Biochemist: The target is a DUF2442 domain-containing protein from Pseudomonadota, possibly just one domain of it, and the binder is a helical minibinder of 91 residues.

Target: MYPSVKHVVPAEDYTLSIDFDNGERGTLDMKPFLDFGVFQRLKDRAAFNRVRVVFDTVEWDTGIDLDPEFVYRKCRLLNTQQSDAPTHISESAKPA

Starting binder: QRRRIRLRIRREDAEAFLEAARSRNRYESRFALKLLLRSQGLSDDVILLVPSLSYRELARKARKSKDVDEFIEIAEKIIEENIEQIERKEQ

Here is the predicted structure of the unmutated complex.
Amino acid sequence: MYPSVKHVVPAEDYTLSIDFDNGERGTLDMKPFLDFGVFQRLKDRAAFNRVRVVFDTVEWDTGIDLDPEFVYRKCRLLNTQQSDAPTHISESAKPA
Amino acid sequence: QRRRIRLRIRREDAEAFLEAARSRNRYESRFALKLLLRSQGLSDDVILLVPSLSYRELARKARKSKDVDEFIEIAEKIIEENIEQIERKEQ
């Protein structure tokens, strides 16, 4: 049920710009998670920037990858702004 | 003062993860791990973070374990450590 990541671009503020295969786009702010376990290696700018789409999500060259449900649920969607406002998700897979 | 989280991983959930890990299917391994965590009554934040933090280590340990009981002991330790780290930050 959660869309797959189609495209990812890292930014200097430890966010990822993400395009999903359902046409949605958003930003995932990784800063709140960088203190947990293996994510601490991503505090290195060079490591954070070496991210790519693998399978249905993102993976860094360090081998760290994210659960696709985590990505979608923590992403702030740009074209809808309604991860907390469900009206457009249930009624439109298409622009209205 | 803080109550420590102790897991009681169900045998069936551990077996599902072992099978997925042996097939090297990342999606199935993560799905099995999330179901395993949900059976423990953990918060959604834990259920979403722990697979990203530890599924690779858990899959490696699963493939090296002699049986499901050995894997359960290892998995409970690894997951409990991740949970403690997550909950420590919440405080």
């Amino acid at each position: 049920m959660y869309p797959s990541v189609k495209h990812v671009v890292p930014a200097e503020d430890y966010t990822l710009s993400i395009d999903f295969d359902n046409g949605e786009r958003g930003t995932l702010d990784m800063k709140p998670f960088l203190d947990f376990g293996v994510f601490q290696r991503l505090k290195d700018r060079a490591a954070f920037n070496r991210v790519r789409v693998v399978f249905d999500t993102v993976e860094w060259d360090t081998g760290i990858d994210l659960d696709p449900e985590f990505v979608y649920r923590k992403c702030r969607l740009l074209n809808t702004q309604q991860s907390d406002a469900p009206t457009h998700i249930s009624e439109s897979a298409k622009p209205a | 003062q803080r109550r420590r989280i102790r897991l009681r991983i169900r045998r069936e959930d551990a077996e599902a993860f072992l099978e997925a890990a042996r097939s090297r299917n990342r999606y199935e391994s993560r799905f099995a791990l999330k179901l395993l965590l949900r059976s423990q009554g953990l918060s959604d934040d834990v259920i979403l973070l722990v697979p990203s933090l530890s599924y690779r280590e858990l899959a490696r340990k699963a493939r090296k374990s002699k049986d499901v009981d050995e894997f359960i002991e290892i998995a409970e330790k690894i997951i409990e450590e991740n949970i403690e780290q997550i909950e420590r930050k919440e405080q």

What does the site look like?

Structural biologist: The target offers an aromatic patch of F33, F36, F39 and F70, with the acidic E59, D65, D67 and E69 nearby, as well as R73 and K74. The binder's second helix presents basic side chains to the acids, its third lies across the aromatic patch, and its fourth reaches the loop carrying F36. Every structure and binding effect here is computed rather than measured.

Biochemist: For the first step, does Y27→K/R38→Y/S52→L improve the binder's affinity?

Structural biologist: No, predicted affinity drops, and the variant cannot be placed reliably on the target. In the parent sequence, Y27 rests on target F55 and R38 forms a salt bridge with E69. S52, in the third helix, fits against F39 and L66 while hydrogen bonding to the backbone of D67. Leucine is bulkier and has no hydroxyl, but any of these mutations could be responsible.

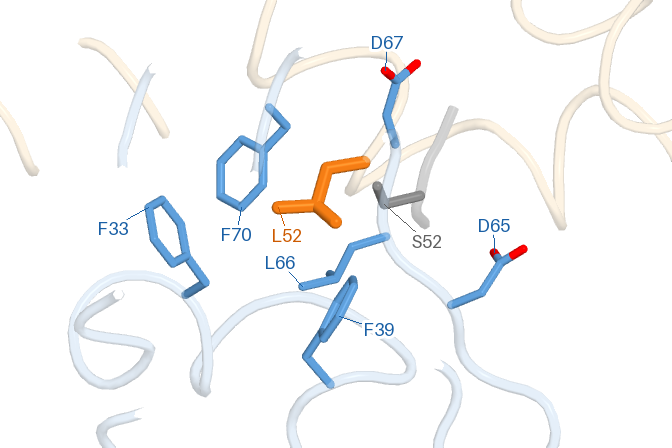
S52→L near target F39, L66 and D67, with the old side chain gray, the new one orange and target residues blue. In every panel, a dashed line is a polar contact in that particular model; the text counts only contacts that most of the models share.

Biochemist: How does Q85→E compare with the parent sequence?

Structural biologist: It probably matches it. This fourth-helix residue keeps its hydrogen bond to the backbone of target G37 and now touches F36, while binder K89 loses its salt bridge to D35. Target F55 swaps binder Y27 for R26 as its partner. The gains and losses may simply cancel.

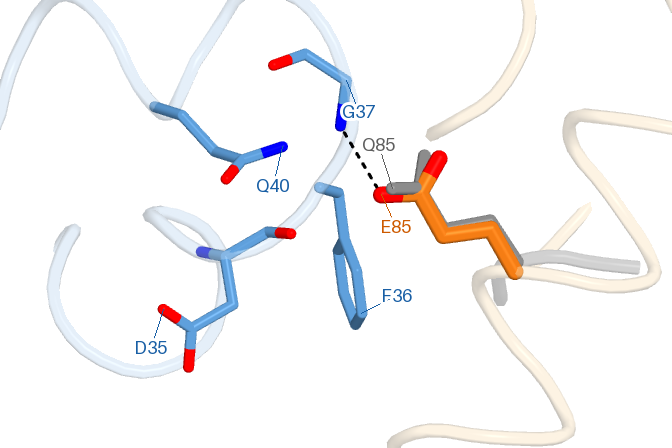
Q85→E beside target D35, F36 and G37.

Biochemist: What's the verdict on L53→E/Q85→D?

Structural biologist: Unfavorable: predicted binding weakens, with no dependable model of the complex. L53, in the third helix, lies against target F36 and F39, where a carboxylate would shed water without finding a counter-charge. The shorter aspartate at 85 might also fail to reach G37.

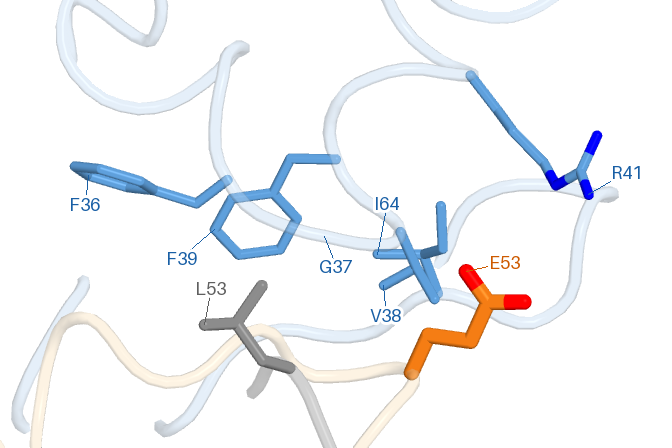
L53→E, overlaid on the parent's pose, near target F36, V38 and F39.

Biochemist: Does I86→M raise, lower or preserve binding?

Structural biologist: It is predicted to preserve it. Both side chains reach from the fourth helix to target F36, consistent with a hydrophobic contact that tolerates either shape. Binder R26 gains contact with F55, while Q85 lets go of the G37 backbone, K89 loses its salt bridge to D35, and R56 no longer leans on G63.

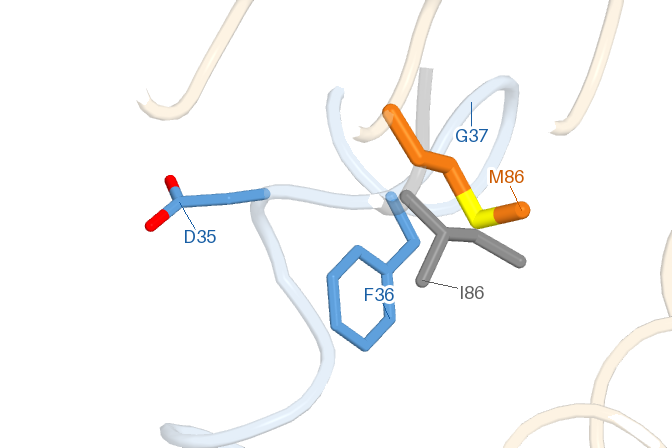
I86→M near target D35, F36 and G37, with the old binder overlaid on the new pose.

Biochemist: Is affinity any better with R26→N/S52→K?

Structural biologist: No, it is expected to fall, and the binding arrangement becomes uncertain. Asparagine cannot reproduce the salt bridges that R26 makes from the second helix to target E59 and D65. Lysine also puts a long, charged chain where serine nestles against F39 and L66. Either could hurt.

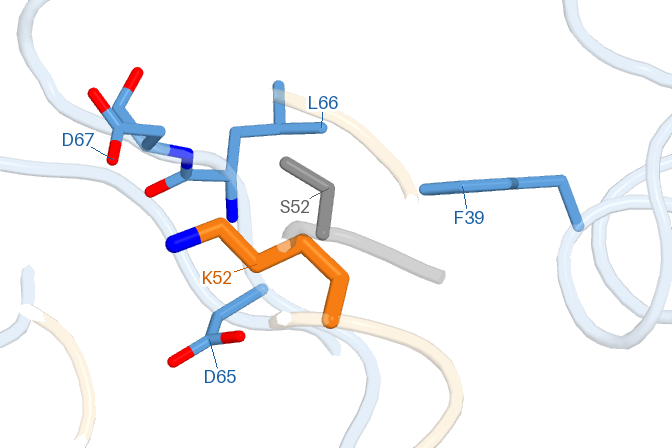
S52→K beside target F39, D65, L66 and D67.

Biochemist: How does K34→E/L49→I measure up?

Structural biologist: It probably underperforms the parent sequence, and no clear pose emerges. K34, in the second helix, pairs with target D67 and E69, which would likely repel glutamate. L49, in the third, sits among F33, F36 and F70, and isoleucine's branch near the backbone may fit them less well. The two effects cannot be separated.

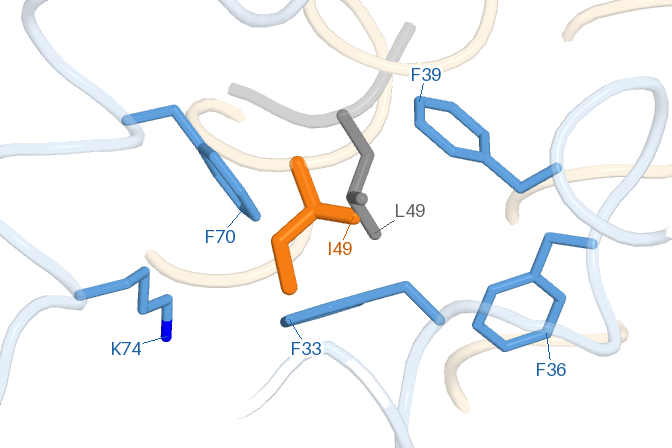
L49→I among target F33, F36, F39 and F70.

Biochemist: And the verdict on R26→N/L48→K?

Structural biologist: Unfavorable: weaker computed binding, without a trustworthy pose. Again the charge that meets target E59 and D65 is removed. L48, in the third helix, rests against E69, F70 and R73, so lysine would bring a positive charge close to both a ring and an arginine.

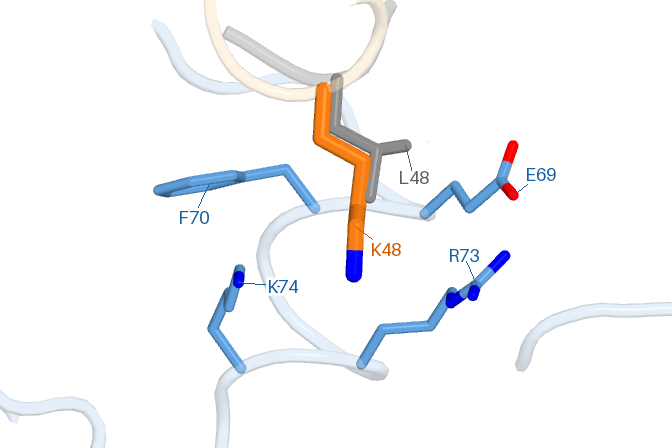
L48→K, overlaid on the parent's pose, near target E69, F70 and R73.

Biochemist: Which way does D44→S/L49→N/S52→G move binding?

Structural biologist: It lowers predicted binding sharply, and the binder's placement is unresolved. All three lie in the third helix, where D44 only grazes target R73. Asparagine puts a polar amide in L49's aromatic surroundings, while glycine removes the S52 side chain and tends to loosen helices. I suspect those two, though neither is isolated.

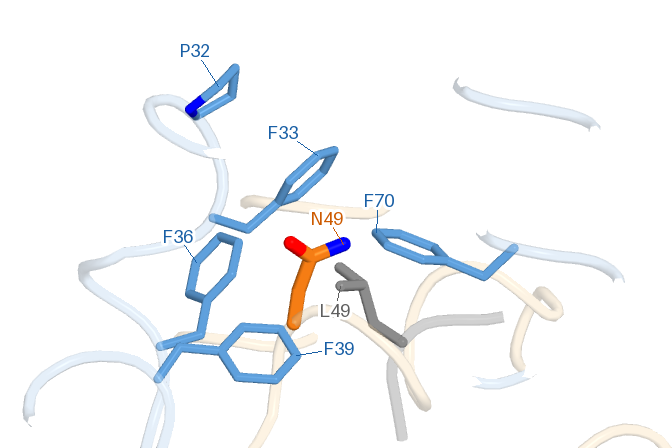
L49→N, overlaid on the parent's pose, near target F33, F36 and F70.

Biochemist: Does R26→L/L53→M/Y55→V improve affinity?

Structural biologist: No, modelled affinity is steady. M53 keeps leucine's contacts with target F36 and F39, and V55 gives up only a glancing touch on D65. L26 loses the salt bridges to E59 and D65, so these seem dispensable, at least in this combination. Elsewhere, binder R30 gains contact with P68 and S52 loses it with F39.

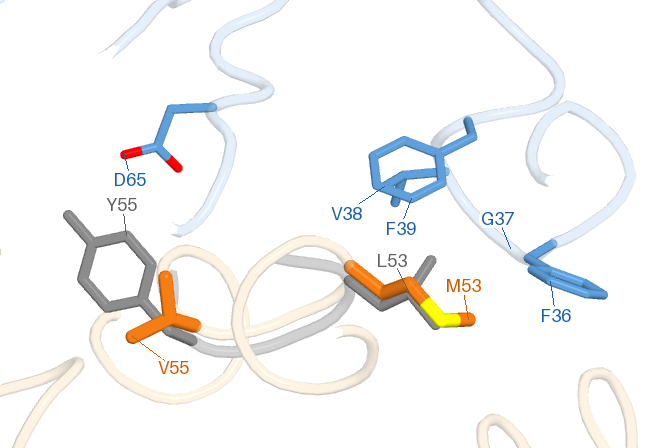
L53→M and Y55→V near target F36, F39 and D65.

Biochemist: How does K34→L/S52→Q/K89→N compare?

Structural biologist: It probably falls short of the parent sequence, with no convincing bound structure. The mutations remove the charges that pair binder K34 with target D67 and E69, and binder K89 with D35. Glutamine may also crowd the space beside L66. Every replacement of S52 so far accompanies a predicted loss, but always alongside other mutations.

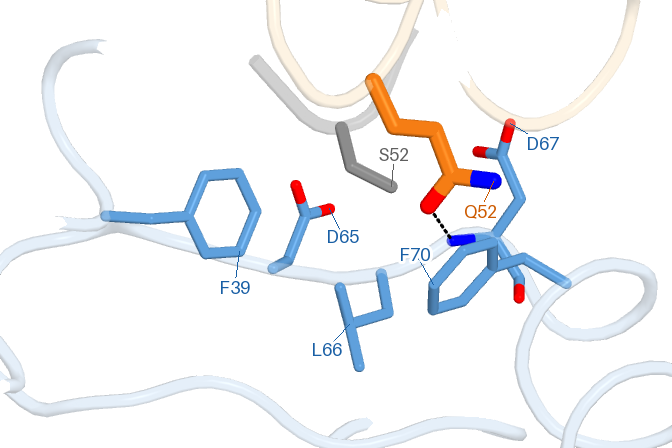
S52→Q beside target F39, L66, D67 and F70.

Biochemist: What's the verdict on L49→F?

Structural biologist: Favorable: much stronger predicted binding, and this becomes the parent sequence. Phenylalanine keeps leucine's contacts with target F33, F36 and F70 and also reaches F39. The larger ring plausibly fills the aromatic patch more completely. Binder R30 adds a salt bridge to D67, while R56 stops leaning on G63 and Q85 loses its hydrogen bond to G37.

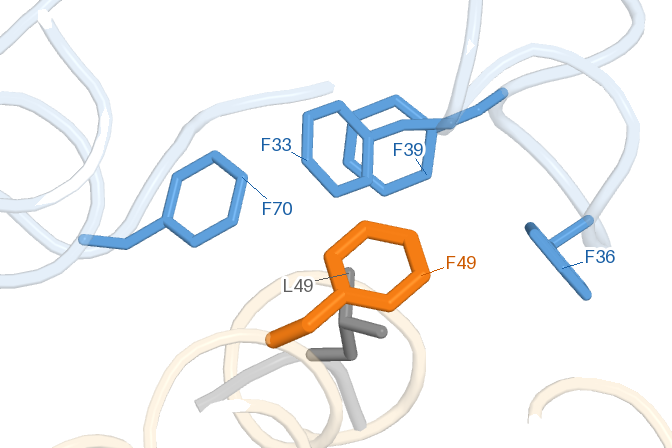
L49→F among target F33, F36, F39 and F70.

Biochemist: Does S29→A/K34→R raise, lower or preserve binding?

Structural biologist: It lowers it greatly in the prediction, leaving the pose in doubt. S29, in the second helix, has no lasting contact with the target, whereas K34 lies along D67 and pairs with it and E69. Arginine keeps the charge but has a broader tip, so shape may matter, although this step cannot clear the alanine.

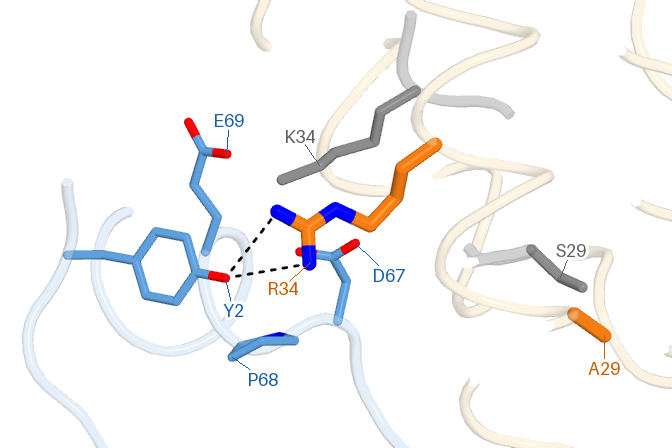
K34→R and S29→A, with target Y2, D67, P68 and E69.

Biochemist: Does affinity improve with R38→L/Y55→E?

Structural biologist: No, predicted affinity drops. In the current parent sequence, R38 pairs with target E69, and Y55 rests on D65 and hydrogen bonds to it. Neither replacement holds a contact, and glutamate near D65 is plausibly repelled. Binder R26 also loses its bridge to E59, and K34 sits less closely against D67.

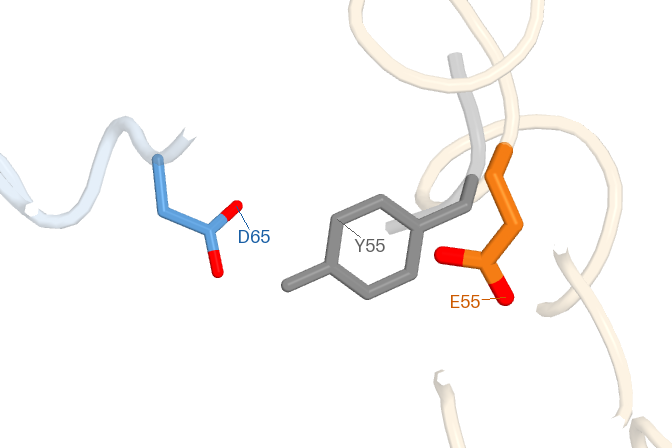
Y55→E near target D65.

Biochemist: How does D44→L/Q85→E fare?

Structural biologist: It probably outperforms the parent sequence, and both mutations carry forward. Position 44 trades what is now a salt bridge with target R73 for nonpolar contact with that residue. E85 touches F36 just as glutamine does, and binder R30 loses its bridge to D67. Since Q85→E alone looks neutral in the starting binder, leucine is the likelier contributor, but the background has changed.

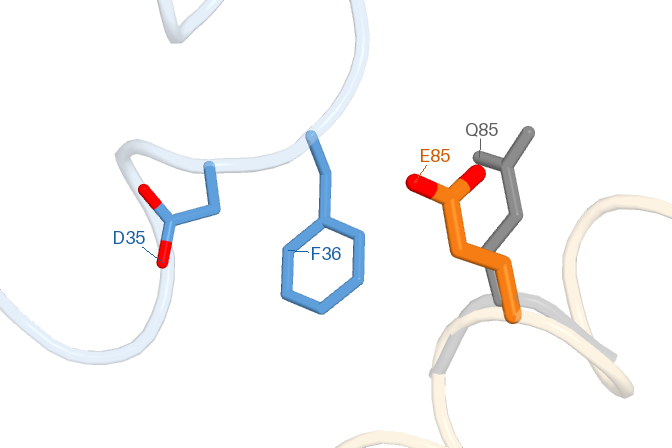
Q85→E beside target D35 and F36.

Biochemist: What's the verdict on K34→R by itself?

Structural biologist: Unfavorable: far weaker predicted binding. Arginine still forms salt bridges with target D67 and E69, but lacks lysine's close fit against D67. Binder R38 loses E69, L48 loses R73, and K89 trades its salt bridge with D35 for a backbone hydrogen bond. The bulkier group may disturb the surrounding fit. Evidently charge alone is not enough.

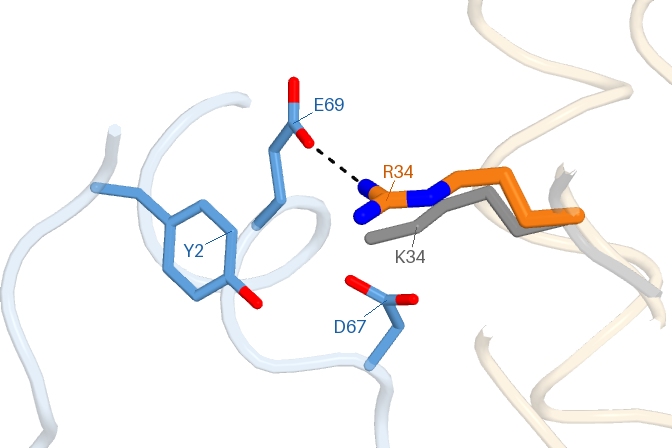
K34→R near target Y2, D67 and E69.

Biochemist: What does A16→M/L58→V/E87→R do to binding?

Structural biologist: It is predicted to lower it steeply, and no reliable complex results. These residues sit in the first, third and fourth helices, and none has a persistent target contact, so the interface doesn't explain the loss. The mutations might disturb the binder's own fold.

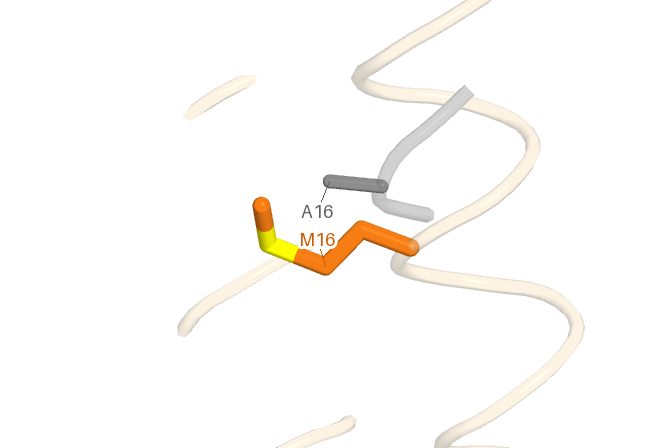
A16→M, with no target residue close enough to draw.

Biochemist: Does Y27→F/P51→S/I86→M improve affinity?

Structural biologist: Yes, predicted affinity improves, giving a new parent sequence. P51 has no steady target contact, but serine there rests against target D67 and hydrogen bonds to it. Replacing proline may also ease the third helix. F27 just brushes Y2, where tyrosine skims V54, E59 and D65, and M86 touches F36 more lightly than isoleucine. Binder S52 gains F70, while F49 loses F39 and F70, and R38 loses E69. S51 is an attractive explanation, but it isn't tested alone.

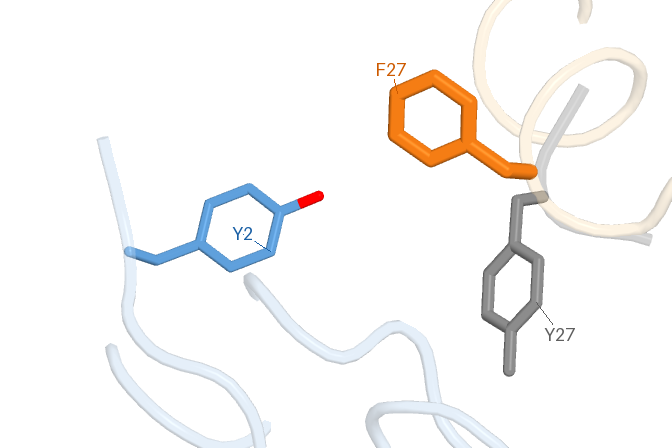
Y27→F near target Y2, with the old binder overlaid on the new pose.

Biochemist: How does K34→R/R60→Q compare with that parent sequence?

Structural biologist: It probably underperforms it by a wide margin. Position 60, in the third helix, stays clear of the target with either side chain. R34 keeps the salt bridges to D67 and E69, and adds contact and a hydrogen bond with target Y2, while binder F49 regains F70. These contacts don't account for the loss, but it agrees with every other step containing K34→R.

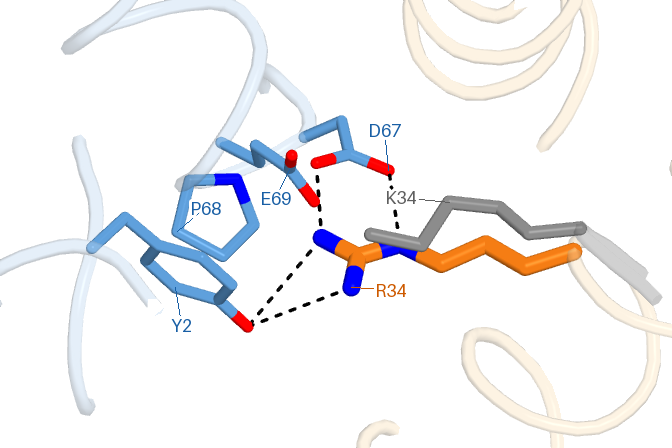
K34→R beside target Y2, D67, P68 and E69.

Biochemist: Which design comes out best overall?

Structural biologist: The one carrying Y27→F/D44→L/L49→F/P51→S/Q85→E/I86→M. It is predicted to bind far better than the starting binder, and its modelled interface is well defined.

Final binder: QRRRIRLRIRREDAEAFLEAARSRNRFESRFALKLLLRSQGLSLDVILFVSSLSYRELARKARKSKDVDEFIEIAEKIIEENIEEMERKEQ

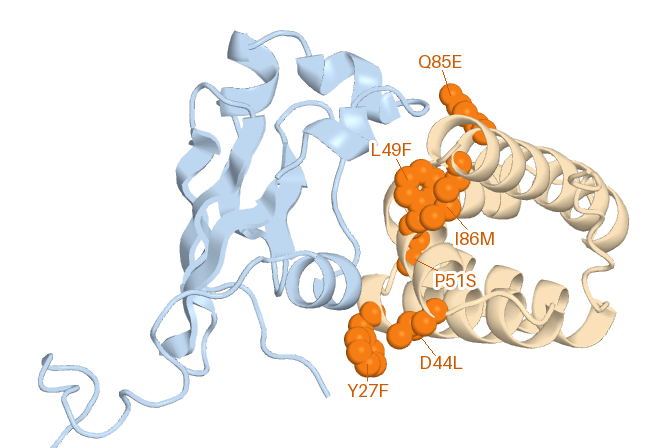
The final complex, with the target pale blue, the binder pale orange and side chains that differ from the start as orange spheres.

Biochemist: So what does this target want from a binder?

Structural biologist: The predictions favor a hydrophobic third helix over the target's aromatic patch. Phenylalanine at binder position 49, against F33 and F36, is the clearest single gain. Leucine at 48 meets F70, and leucine or apparently methionine suits 53, beside F36 and F39. With less certainty, they favor leucine at 44 against R73 and small hydroxyl side chains at 51 and 52 to hydrogen bond with D67.

Around that core, they favor basic residues facing the target's acids: specifically lysine at 34 for D67 and E69, with R30 meeting D65 and R56 meeting E59. R26 pairs with E59 and D65 too, but seems replaceable. Binder D45 pairs with R73, and E85 and K89 flank F36, while 85 and 86 both tolerate conservative swaps.

Above all, the predictions argue against arginine at 34. On the weaker evidence of combined mutations, they also discourage polar or charged residues at 48, 49 and 53, bulky residues or glycine at 52, acids facing the acidic patch, and assuming that positions away from the interface are free to change.